The target is a PKD domain-containing protein from Pimelobacter.

Target sequence: MRHTGAGGGGGDSPSASAPSAPAIILGAGACGAADGLADAIRGASEATFCPGTTPTQPTLTLADIRRAFAELPLPTPTLVIQPPDGVTLVNFDTNFYTAHTAPLTRTVTLLGQRVTIRATPAAYTWTYGDGAARTTADPGAPYPDLRVTHRYERKGVYRARLAVTYDGSYRVGQGGPWRAIPGRVTVAGAPQGLRAVEATPTLVGY

Starting nanobody (VHH), numbered sequentially along the chain: DVQLQESGGGLVQAGGSLRLSCAASGSILDMMNVGWWRQAPGKEREFVARIFNNGLSYLADSVKGRFTISIDSAENTLALQMNRLKPEDTAVYYCFAFRGRNYWGQGTQVTVSS

This is the structural model for those sequences.
């Protein structure tokens, strides 16, 4: 009497509350095929048994991985606006950027298997609060390198916002290849207040 | 690494004028904006005026029409001309500049007596 198939530690199903906890690697199953003489087994020669093993080992699906990616606790993006004190001029190139550009890697346990998910920033959506929006691959840059700018055409109070869209990839086990996760995840940051004011021309002596 | 030093503060009667100056050790023209803030005793620091790197200025409503902000690029100085001064203008006046971070002067006292 011998165990065959995948034995597994008791991993939880991953959930939104499953941060980068170490995955339990599901090795070979706990149950192997019977090794003894198969004389008790004609056409079905497997005297297979596993305490706590199942012949229907759970199969990790792409849907399981996509769900884990969608529930990954990704950091809230930080929007930086320049000038930094919440005031810009009408028709001034107001600068927008974020330092949140690095990929994030988390390891989760799905159906007893260790899965590493990598979330990579792929797009930045800037909502300026005046009805305009822009999506860029560029995260912007601090002054003087103005890469993402917006001009407010009227005085007013606006709420600007950054959302980051991530591509996902995953790896099963320690050395498996990275594979794409279909579907993207978008995380929106908190809005940031900004007032556009009308300028007074600077008079140069008369 | 920009250092700012204010001058031109003092005591003046209401209705009078003062001109504040701010000397800078780095190029004012390289800043995204430069300007003035003030702090009265027991109050929070408040904005007074600024010049943006496009040459346009913005002044607080309480000083519009009375104060004028300017840059002397040859001297690398920022100035605040304050006319028709009121007792409410009494404060320590701070020069500031922004490029990636804020730079502040030490402040100069302006006192307006009635």
């Amino acid at each position: 009497m011998r165990h065959t198939g995948a034995g597994g530690g008791g991993g939880d199903s991953p959930s939104a509350s499953a941060p980068s906890a170490p995955a339990i690697i599901l090795g070979a199953g706990a149950c192997g095929a019977a090794d003894g003489l198969a004389d008790a087994i004609r056409g079905a020669s497997e005297a297979t048994f596993c305490p706590g093993t199942t012949p229907t080992q759970p199969t990790l699906t792409l849907a399981d991985i996509r769900r884990a990616f969608a529930e990954l606790p990704l950091p809230t993006p930080t929007l930086v606006i320049q000038p930094p004190d919440g005031v810009t001029l009408v028709n001034f190139d107001t600068n927008f950027y974020t330092a949140h550009t690095a990929p994030l890697t988390r390891t989760v346990t799905l159906l007893g298997q260790r899965v590493t998910i990598r979330a990579t920033p792929a797009a930045y959506t800037w909502t300026y609060g005046d009805g305009a929006a822009r999506t860029t691959a560029d995260p912007g840059a601090p002054y003087p390198d103005l890469r993402v700018t917006h001009r407010y055409e009227r005085k007013g109070v606006y709420r600007a916002r950054l959302a980051v869209t991530y591509d996902g990839s995953y790896r099963v086990g320690q050395g498996g290849p990275w594979r794409a996760i279909p579907g993207r995840v978008t995380v929106a940051g908190a809005p940031q207040g900004l007032r556009a004011v009308e300028a007074t021309p600077t008079l140069v002596g008369y | 690494d920009v250092q700012l030093q204010e001058s031109g503060g003092g005591l003046v009667q209401a209705g009078g004028s003062l001109r504040l100056s701010c000397a800078a050790s780095g190029s004012i023209l390289d800043m995204m904006n430069v300007g003035w803030w003030r702090q009265a005793p027991g109050k929070e620091r408040e904005f007074v005026a600024r010049i943006f790197n496009n040459g346009l200025s913005y002044l607080a409503d309480s000083v519009k029409g009375r104060f004028t902000i300017s840059i002397d690029s040859a001297e690398n100085t920022l100035a605040l001309q304050m006319n028709r001064l009121k007792p409410e203008d009494t404060a320590v006046y701070y020069c500031f500049a922004f490029r990636g971070r804020n730079y502040w002067g030490q402040g100069t006292q302006v006192t307006v007596s009635s």

All structures and binding effects described here are computed predictions, and none is an experimental result.

The starting nanobody is the first template. A variant carrying p.Gly55Val and p.Tyr58Leu, both in CDR2, falls far short of it in predicted binding. In the template, the Gly55 backbone hydrogen-bonds to target Thr202, and Tyr58 lies against target Val87 and Val197. The variant has no reliable bound model. Valine may restrict a backbone that needs glycine's freedom, or leucine may cover the two target valines poorly, but the effects cannot be separated. Neither replacement is kept.

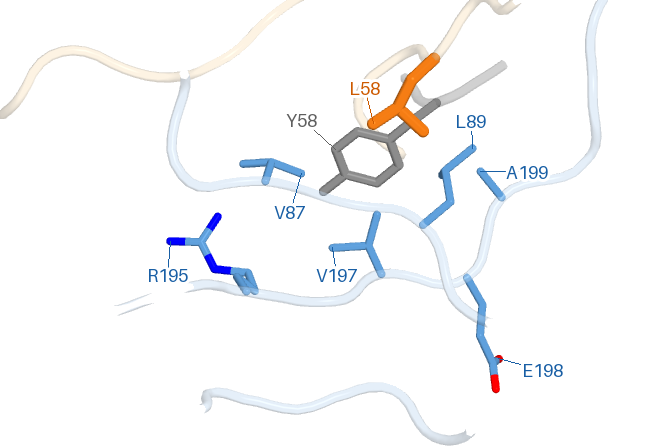
Binder p.Tyr58Leu near target Val87, Leu89 and Val197, with the old side chain in gray, the new one in orange and target residues in blue. In every panel, a dashed line is a polar contact in that particular model; the text goes by what most predictions agree on, which may be fewer bonds.

Under p.Phe52Trp and p.Leu56Pro, predicted binding is far worse. These CDR2 positions both make nonpolar contacts in the template: Phe52 with target Pro83, Leu89 and Phe92, and Leu56 with target Ala199 and Pro201. The variant cannot be placed on the target with confidence. Tryptophan needs more room, while proline constrains the loop and removes a backbone NH, so either could be responsible. The template stands.

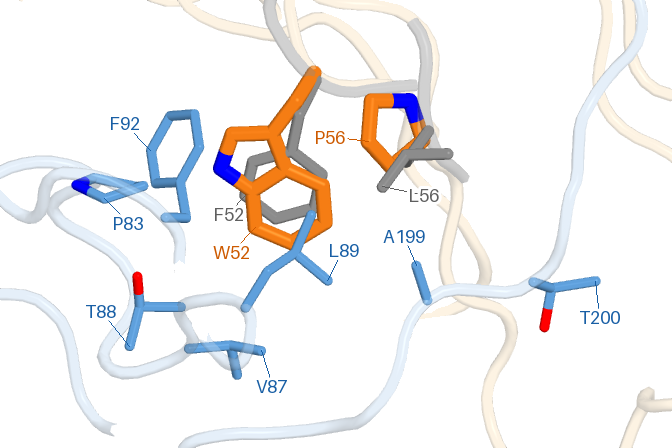
Binder p.Phe52Trp and p.Leu56Pro, with target Pro83, Leu89, Phe92 and Ala199.

Incorporating p.Phe52Tyr and p.Tyr58Phe is expected to reduce affinity sharply. Both rings survive, with a hydroxyl added at binder position 52 and removed at 58, yet no dependable complex emerges. One possibility is that the hydrophobic patch of target Pro83, Leu89 and Phe92 tolerates a polar group badly. The loss of the Tyr58 hydroxyl could also matter, although it has no hydrogen bond to the target in the template. The pair is dropped.

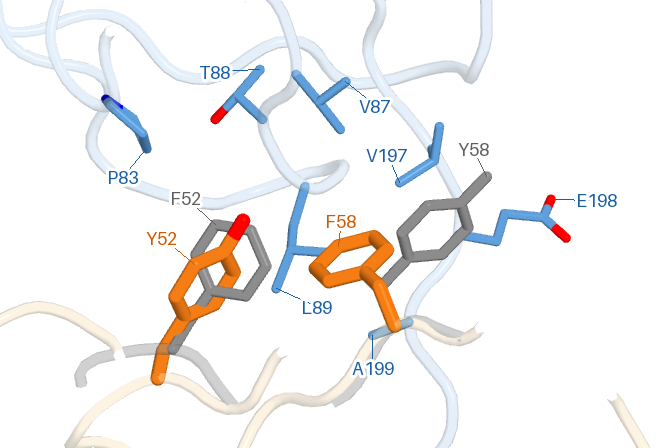
Binder p.Phe52Tyr and p.Tyr58Phe, overlaid on the template's pose, with target Pro83, Val87, Leu89 and Val197.

What p.Asn53Tyr does to predicted binding is reduce it. Asn53, in CDR2, hydrogen-bonds to target Tyr143, and with tyrosine in its place the binding arrangement becomes uncertain. A short amide probably reaches this partner at a distance and angle that a long aromatic side chain cannot reproduce, even one with a hydroxyl. Asn53 stays.

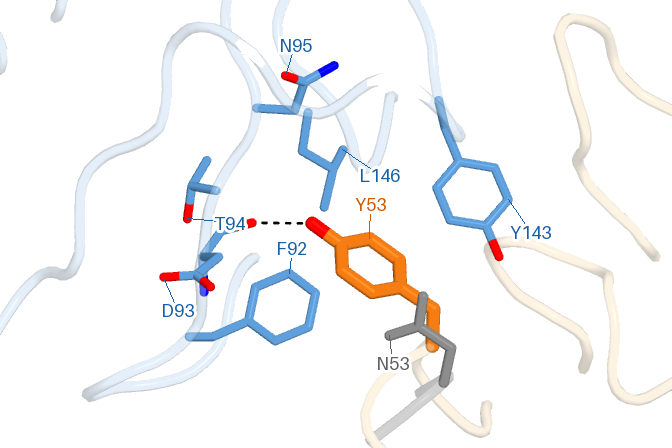
Binder p.Asn53Tyr, with target Phe92, Asp93, Tyr143 and Leu146.

Set against the template, p.Asn54Gly comes out far worse in modelled binding. Asn54, the next CDR2 residue, rests against target Phe92, whereas the glycine variant has no trustworthy bound position. Removing the side chain gives up that contact and puts a second glycine beside Gly55, which may leave the loop too flexible. The replacement is rejected.

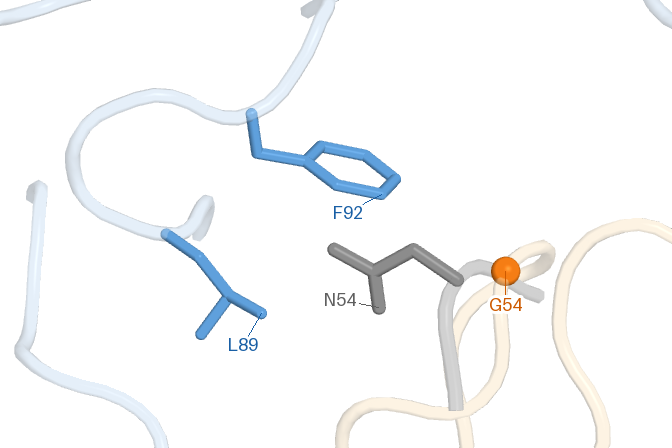
Binder p.Asn54Gly, with target Leu89 and Phe92.

For predicted binding, p.Phe52Pro with p.Leu56Ile is very harmful. The template's contacts from Phe52 to target Pro83, Leu89 and Phe92, and from Leu56 to target Ala199 and Pro201, give way to an unresolved interface. Losing an aromatic ring to proline is the more drastic chemical change, but isoleucine's branching next to the backbone could also disturb CDR2. Neither is carried forward.

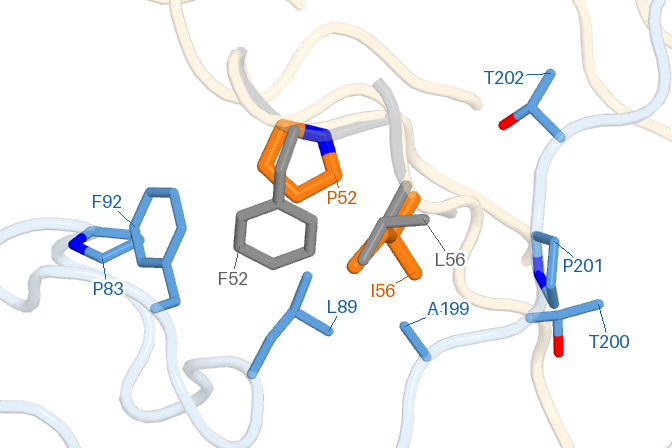
Binder p.Phe52Pro and p.Leu56Ile, overlaid on the template's pose, with target Pro83, Leu89, Phe92, Ala199 and Pro201.

The binder carrying p.Phe98Leu and p.Asn102Ser, both in CDR3, outperforms the template in predicted binding. Phe98 lies against target Gln82 and Pro84, while Leu98 meets Pro83 and Pro84. Asn102 has no consistent contact, and Ser102 only grazes target Pro84. Between them, the backbone of binder Gly100 gains hydrogen bonds to target Gln82 and to the backbone of target Tyr143. The smaller side chains may let CDR3 settle closer, though this variant alone cannot say which matters. It becomes the template.

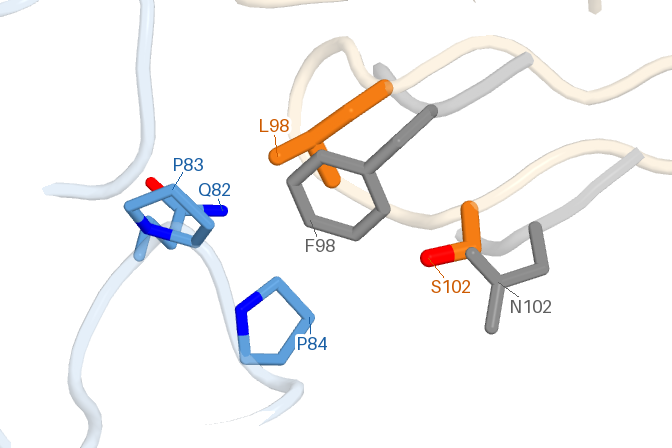
Binder p.Phe98Leu and p.Asn102Ser, with target Gln82, Pro83 and Pro84.

Under p.Met32Trp and p.Gly55Ser, modelled binding is much weaker. Met32, in CDR1, fits among target Gln82, Pro83, Phe92 and Tyr143, and the Gly55 backbone hydrogen-bonds to target Thr202, including its main chain. No convincing complex is obtained for the variant. A rigid indole may not fit where flexible methionine does, and even a small side chain at 55 may upset the backbone geometry. Both replacements are discarded.

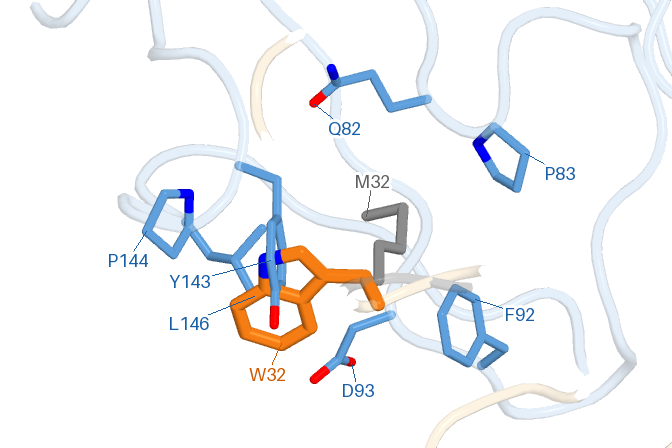
Binder p.Met32Trp, overlaid on the template's pose, with target Gln82, Pro83, Phe92 and Tyr143.

Incorporating p.Leu98Phe is predicted to leave affinity about the same. The restored phenylalanine trades target Pro83 for Gln82 and keeps Pro84. Binder Trp37 loses contact with target Asp85, and Gly100 loses its backbone bond to target Tyr143, at no evident cost. Since either hydrophobic residue serves at 98, the earlier gain probably owes more to Ser102, although its faint contact hardly explains why. The template keeps Leu98.

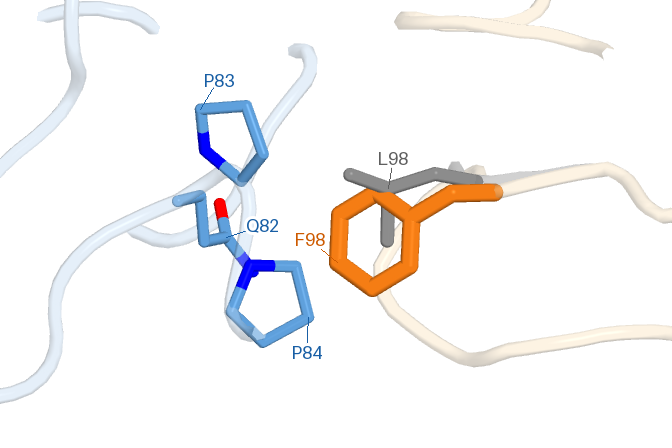
Binder p.Leu98Phe, with target Gln82, Pro83 and Pro84.

What p.Phe52Asn does to predicted binding is weaken it severely. A small polar amide replaces the ring that sits against target Pro83, Leu89 and Phe92, and the model no longer finds a reliable fit. As this replacement comes alone, it shows that binder position 52 is sensitive in its own right, presumably because the patch needs a broad nonpolar partner. Phe52 is retained.

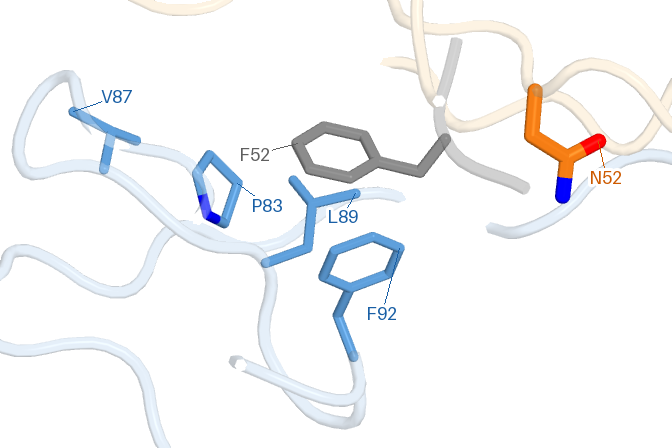
Binder p.Phe52Asn, with target Pro83, Val87, Leu89 and Phe92.

Compared with the template, p.Asn53Phe plus p.Leu98Tyr is worse in computed binding. Phe53 gives up the hydrogen bond to target Tyr143 and instead leans on Phe92, Tyr143 and Leu146. Tyr98 leaves target Pro83, keeps Pro84, and both touches and hydrogen-bonds to Gln82. Elsewhere, binder Met32 loses target Phe92, Trp37 loses target Asp85, and Gly100 loses its bond to target Gln82. The new contacts apparently do not repay the losses. This fits the earlier result for an aromatic at 53, though Tyr98 may share the blame. Neither is adopted.

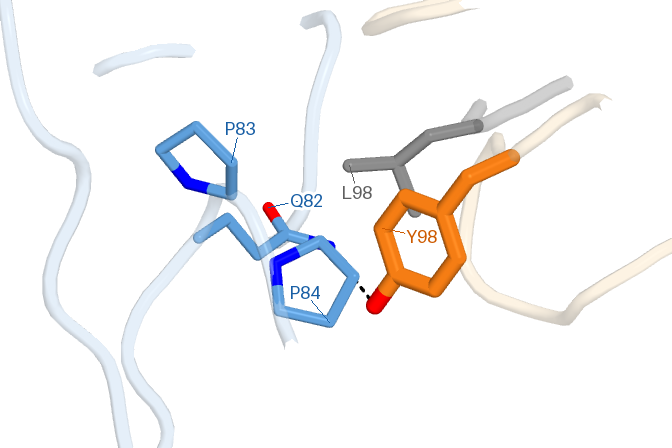
Binder p.Leu98Tyr, with target Gln82, Pro83 and Pro84.

For modelled binding, the combination of p.Gly55Phe and p.Arg99Leu is strongly detrimental. In the template, Gly55 bonds to target Thr202 through its backbone, and Arg99 of CDR3 lies along target Tyr143 and Pro144. The variant's placement is uncertain. Valine, serine and phenylalanine at 55 all accompany large losses, suggesting that there is little tolerance for a side chain, but each comes with a second replacement. Here leucine may also lack arginine's reach. The template is unchanged.

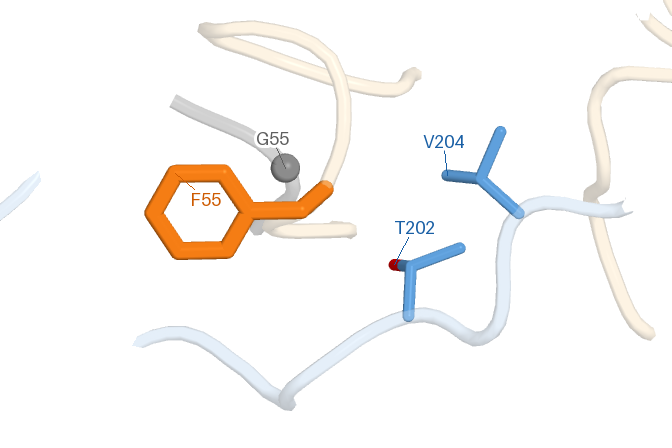
Binder p.Gly55Phe, overlaid on the template's pose, with target Thr202 and Val204.

The binder with p.Ser57Arg and p.Leu98Phe surpasses the template in predicted binding. Arg57, in CDR2, keeps the backbone-to-backbone hydrogen bond with target Thr200 but loses serine's other bonds to Thr200 and Thr202. Around it, binder Leu59 gains a backbone hydrogen bond to target Thr200, framework Lys64 reaches the same residue, and Leu56 meets target Leu89. Phe98 again exchanges target Pro83 for Gln82. The Trp37 contact with target Asp85, the Phe52 contact with target Pro83 and the Gly100 bond to target Gln82 disappear.

Because p.Leu98Phe alone is about neutral, Arg57 is the likely source of the gain. It forms no salt bridge with the target, so it may act by reseating CDR2 along Thr200. Both replacements enter the template.

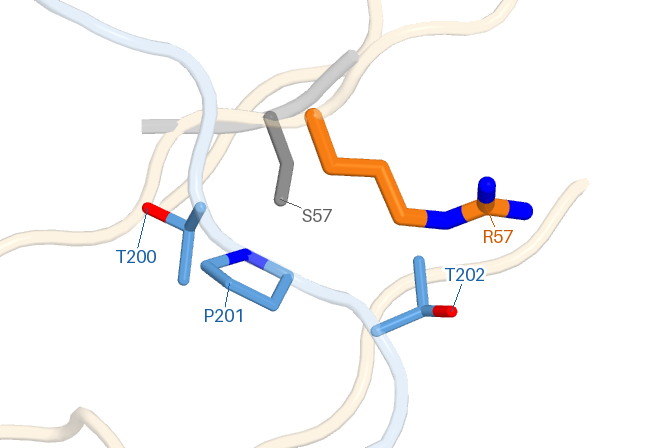
Binder p.Ser57Arg, with target Thr200, Pro201 and Thr202.

Under p.Phe52Ile, predicted binding is far poorer. Phe52 now contacts target Leu89 and Phe92, and isoleucine yields no credible bound structure. Hydrophobicity alone therefore seems insufficient: a flat ring probably covers these residues in a way that a shorter, branched side chain cannot. The template keeps its phenylalanine.

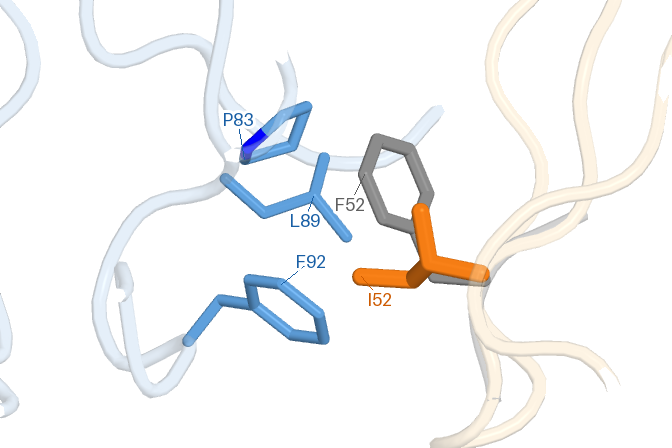
Binder p.Phe52Ile, overlaid on the template's pose, with target Pro83, Leu89 and Phe92.

Incorporating p.Asn54Gly and p.Arg57Ser is expected to lower affinity greatly. Gly54 loses the contact with target Phe92 and makes no other lasting one. Ser57 recovers its additional hydrogen bonds to target Thr200 and Thr202, binder Ile51 touches target Thr202, and Phe52 picks up target Pro83 and Thr88. Binder Leu59 and Lys64, however, let go of target Thr200. The result agrees with the earlier cost of Gly54 and the apparent benefit of Arg57, and shows that regained hydrogen bonds need not mean a better design. Neither replacement is kept.

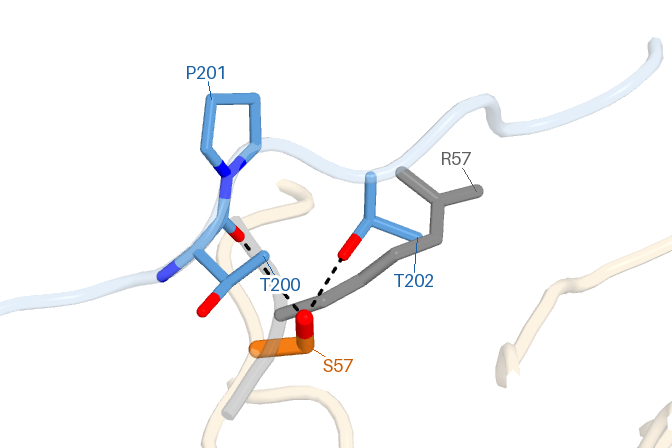
Binder p.Arg57Ser, with target Thr200, Pro201 and Thr202.

What the variant with p.Phe52Trp and p.Phe98Trp does to computed binding is reduce it drastically. The template's rings sit against target Leu89 and Phe92 at position 52, and against target Gln82 and Pro84 at position 98. With both enlarged, no well-defined complex is predicted. Trp52 also features in an earlier large loss, which makes crowding there plausible, but neither tryptophan is tested alone. Both phenylalanines remain.

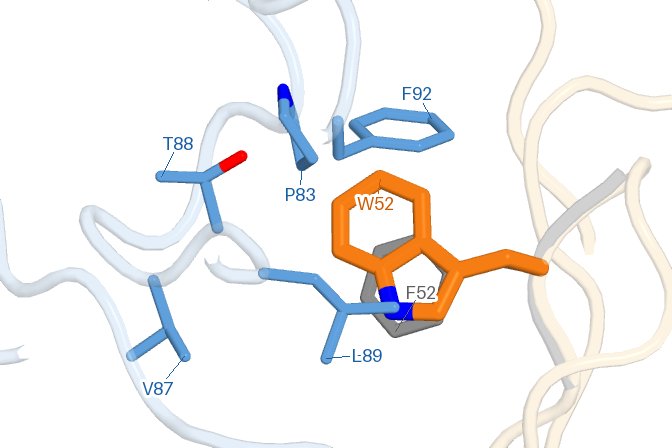
Binder p.Phe52Trp, overlaid on the template's pose, with target Pro83, Val87, Leu89 and Phe92.

Measured only by prediction against the template, p.Asn33Leu gives better binding. Asn33, in CDR1, just brushes target Pro83, whereas Leu33 sits properly against it, with no other change in contacts. The nonpolar proline ring offers an amide little, so a hydrocarbon side chain of similar size is plausibly the better partner. This variant becomes the template.

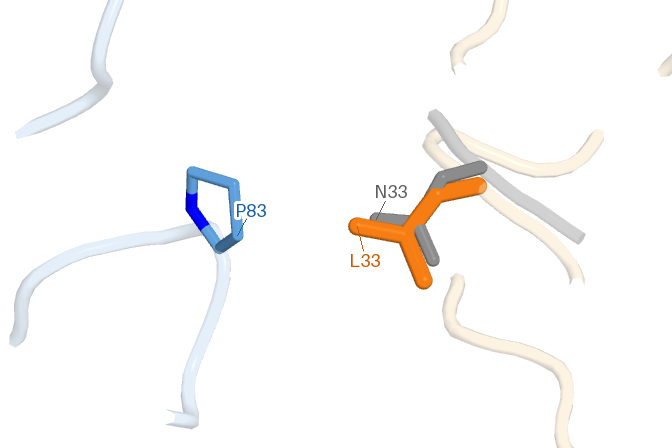
Binder p.Asn33Leu, with target Pro83.

For predicted binding, p.Asn54Trp together with p.Phe96Trp is highly unfavorable. Asn54 touches target Phe92, while Phe96, at the base of CDR3, has no persistent target contact. The variant cannot be positioned with confidence. Trp54 may be too bulky beside target Phe92, or Trp96 may disturb the nanobody's own packing, and the contacts do not distinguish these explanations. The pair is not retained.

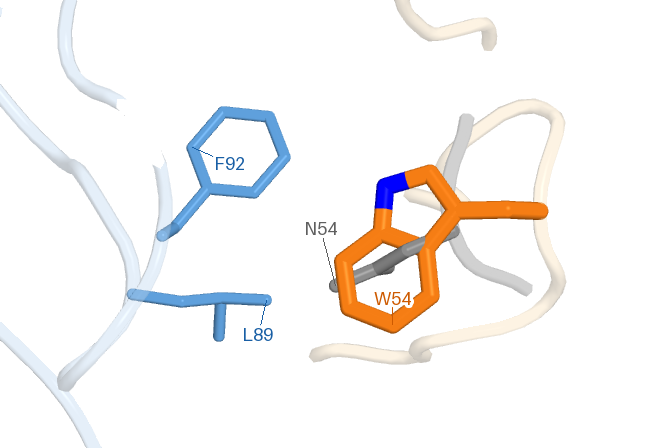
Binder p.Asn54Trp, overlaid on the template's pose, with target Leu89 and Phe92.

The best design overall carries p.Asn33Leu, p.Ser57Arg and p.Asn102Ser, with position 98 back at its original phenylalanine. Its predicted binding is far better than that of the starting nanobody, and its interface is modelled with confidence.

Final sequence: DVQLQESGGGLVQAGGSLRLSCAASGSILDMMLVGWWRQAPGKEREFVARIFNNGLRYLADSVKGRFTISIDSAENTLALQMNRLKPEDTAVYYCFAFRGRSYWGQGTQVTVSS

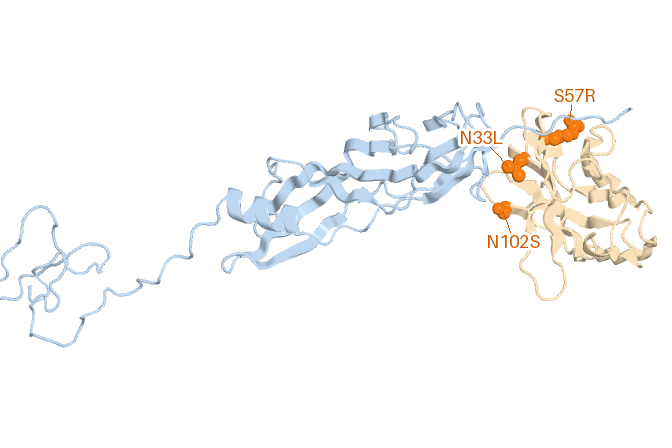
The whole final complex, with the target in pale blue, the binder in pale orange and the side chains that differ from the start as orange spheres.

The predictions favor a closely fitted, largely nonpolar surface over target Pro83, Leu89 and Phe92. Binder Phe52 is central, and neither a polar nor a branched aliphatic residue stands in for it. Met32 and Leu33 cover target Pro83, Asn54 rests on target Phe92, and Leu56 meets target Leu89 and Ala199. Polar partners are present where the target offers them: Asn53 hydrogen-bonds to target Tyr143, and Arg50, which no variant alters, forms a salt bridge with target Asp85.

Along target Thr200, the models favor backbone hydrogen bonds from Arg57 and Leu59, supported by framework Lys64, with Tyr58 against target Val197 and Thr68 against target Val204. In CDR3, either phenylalanine or leucine suits position 98 beside target Pro84, Arg99 lies on target Tyr143, and serine appears preferable to asparagine at 102.

The predictions argue against replacing Phe52, putting an aromatic at 53 or removing the side chain at 54. Side chains at 55 and added tryptophans also look risky, although that evidence comes only from paired replacements. The modelled gains come from leaving binder residues 52 to 56 intact and adjusting the positions around them.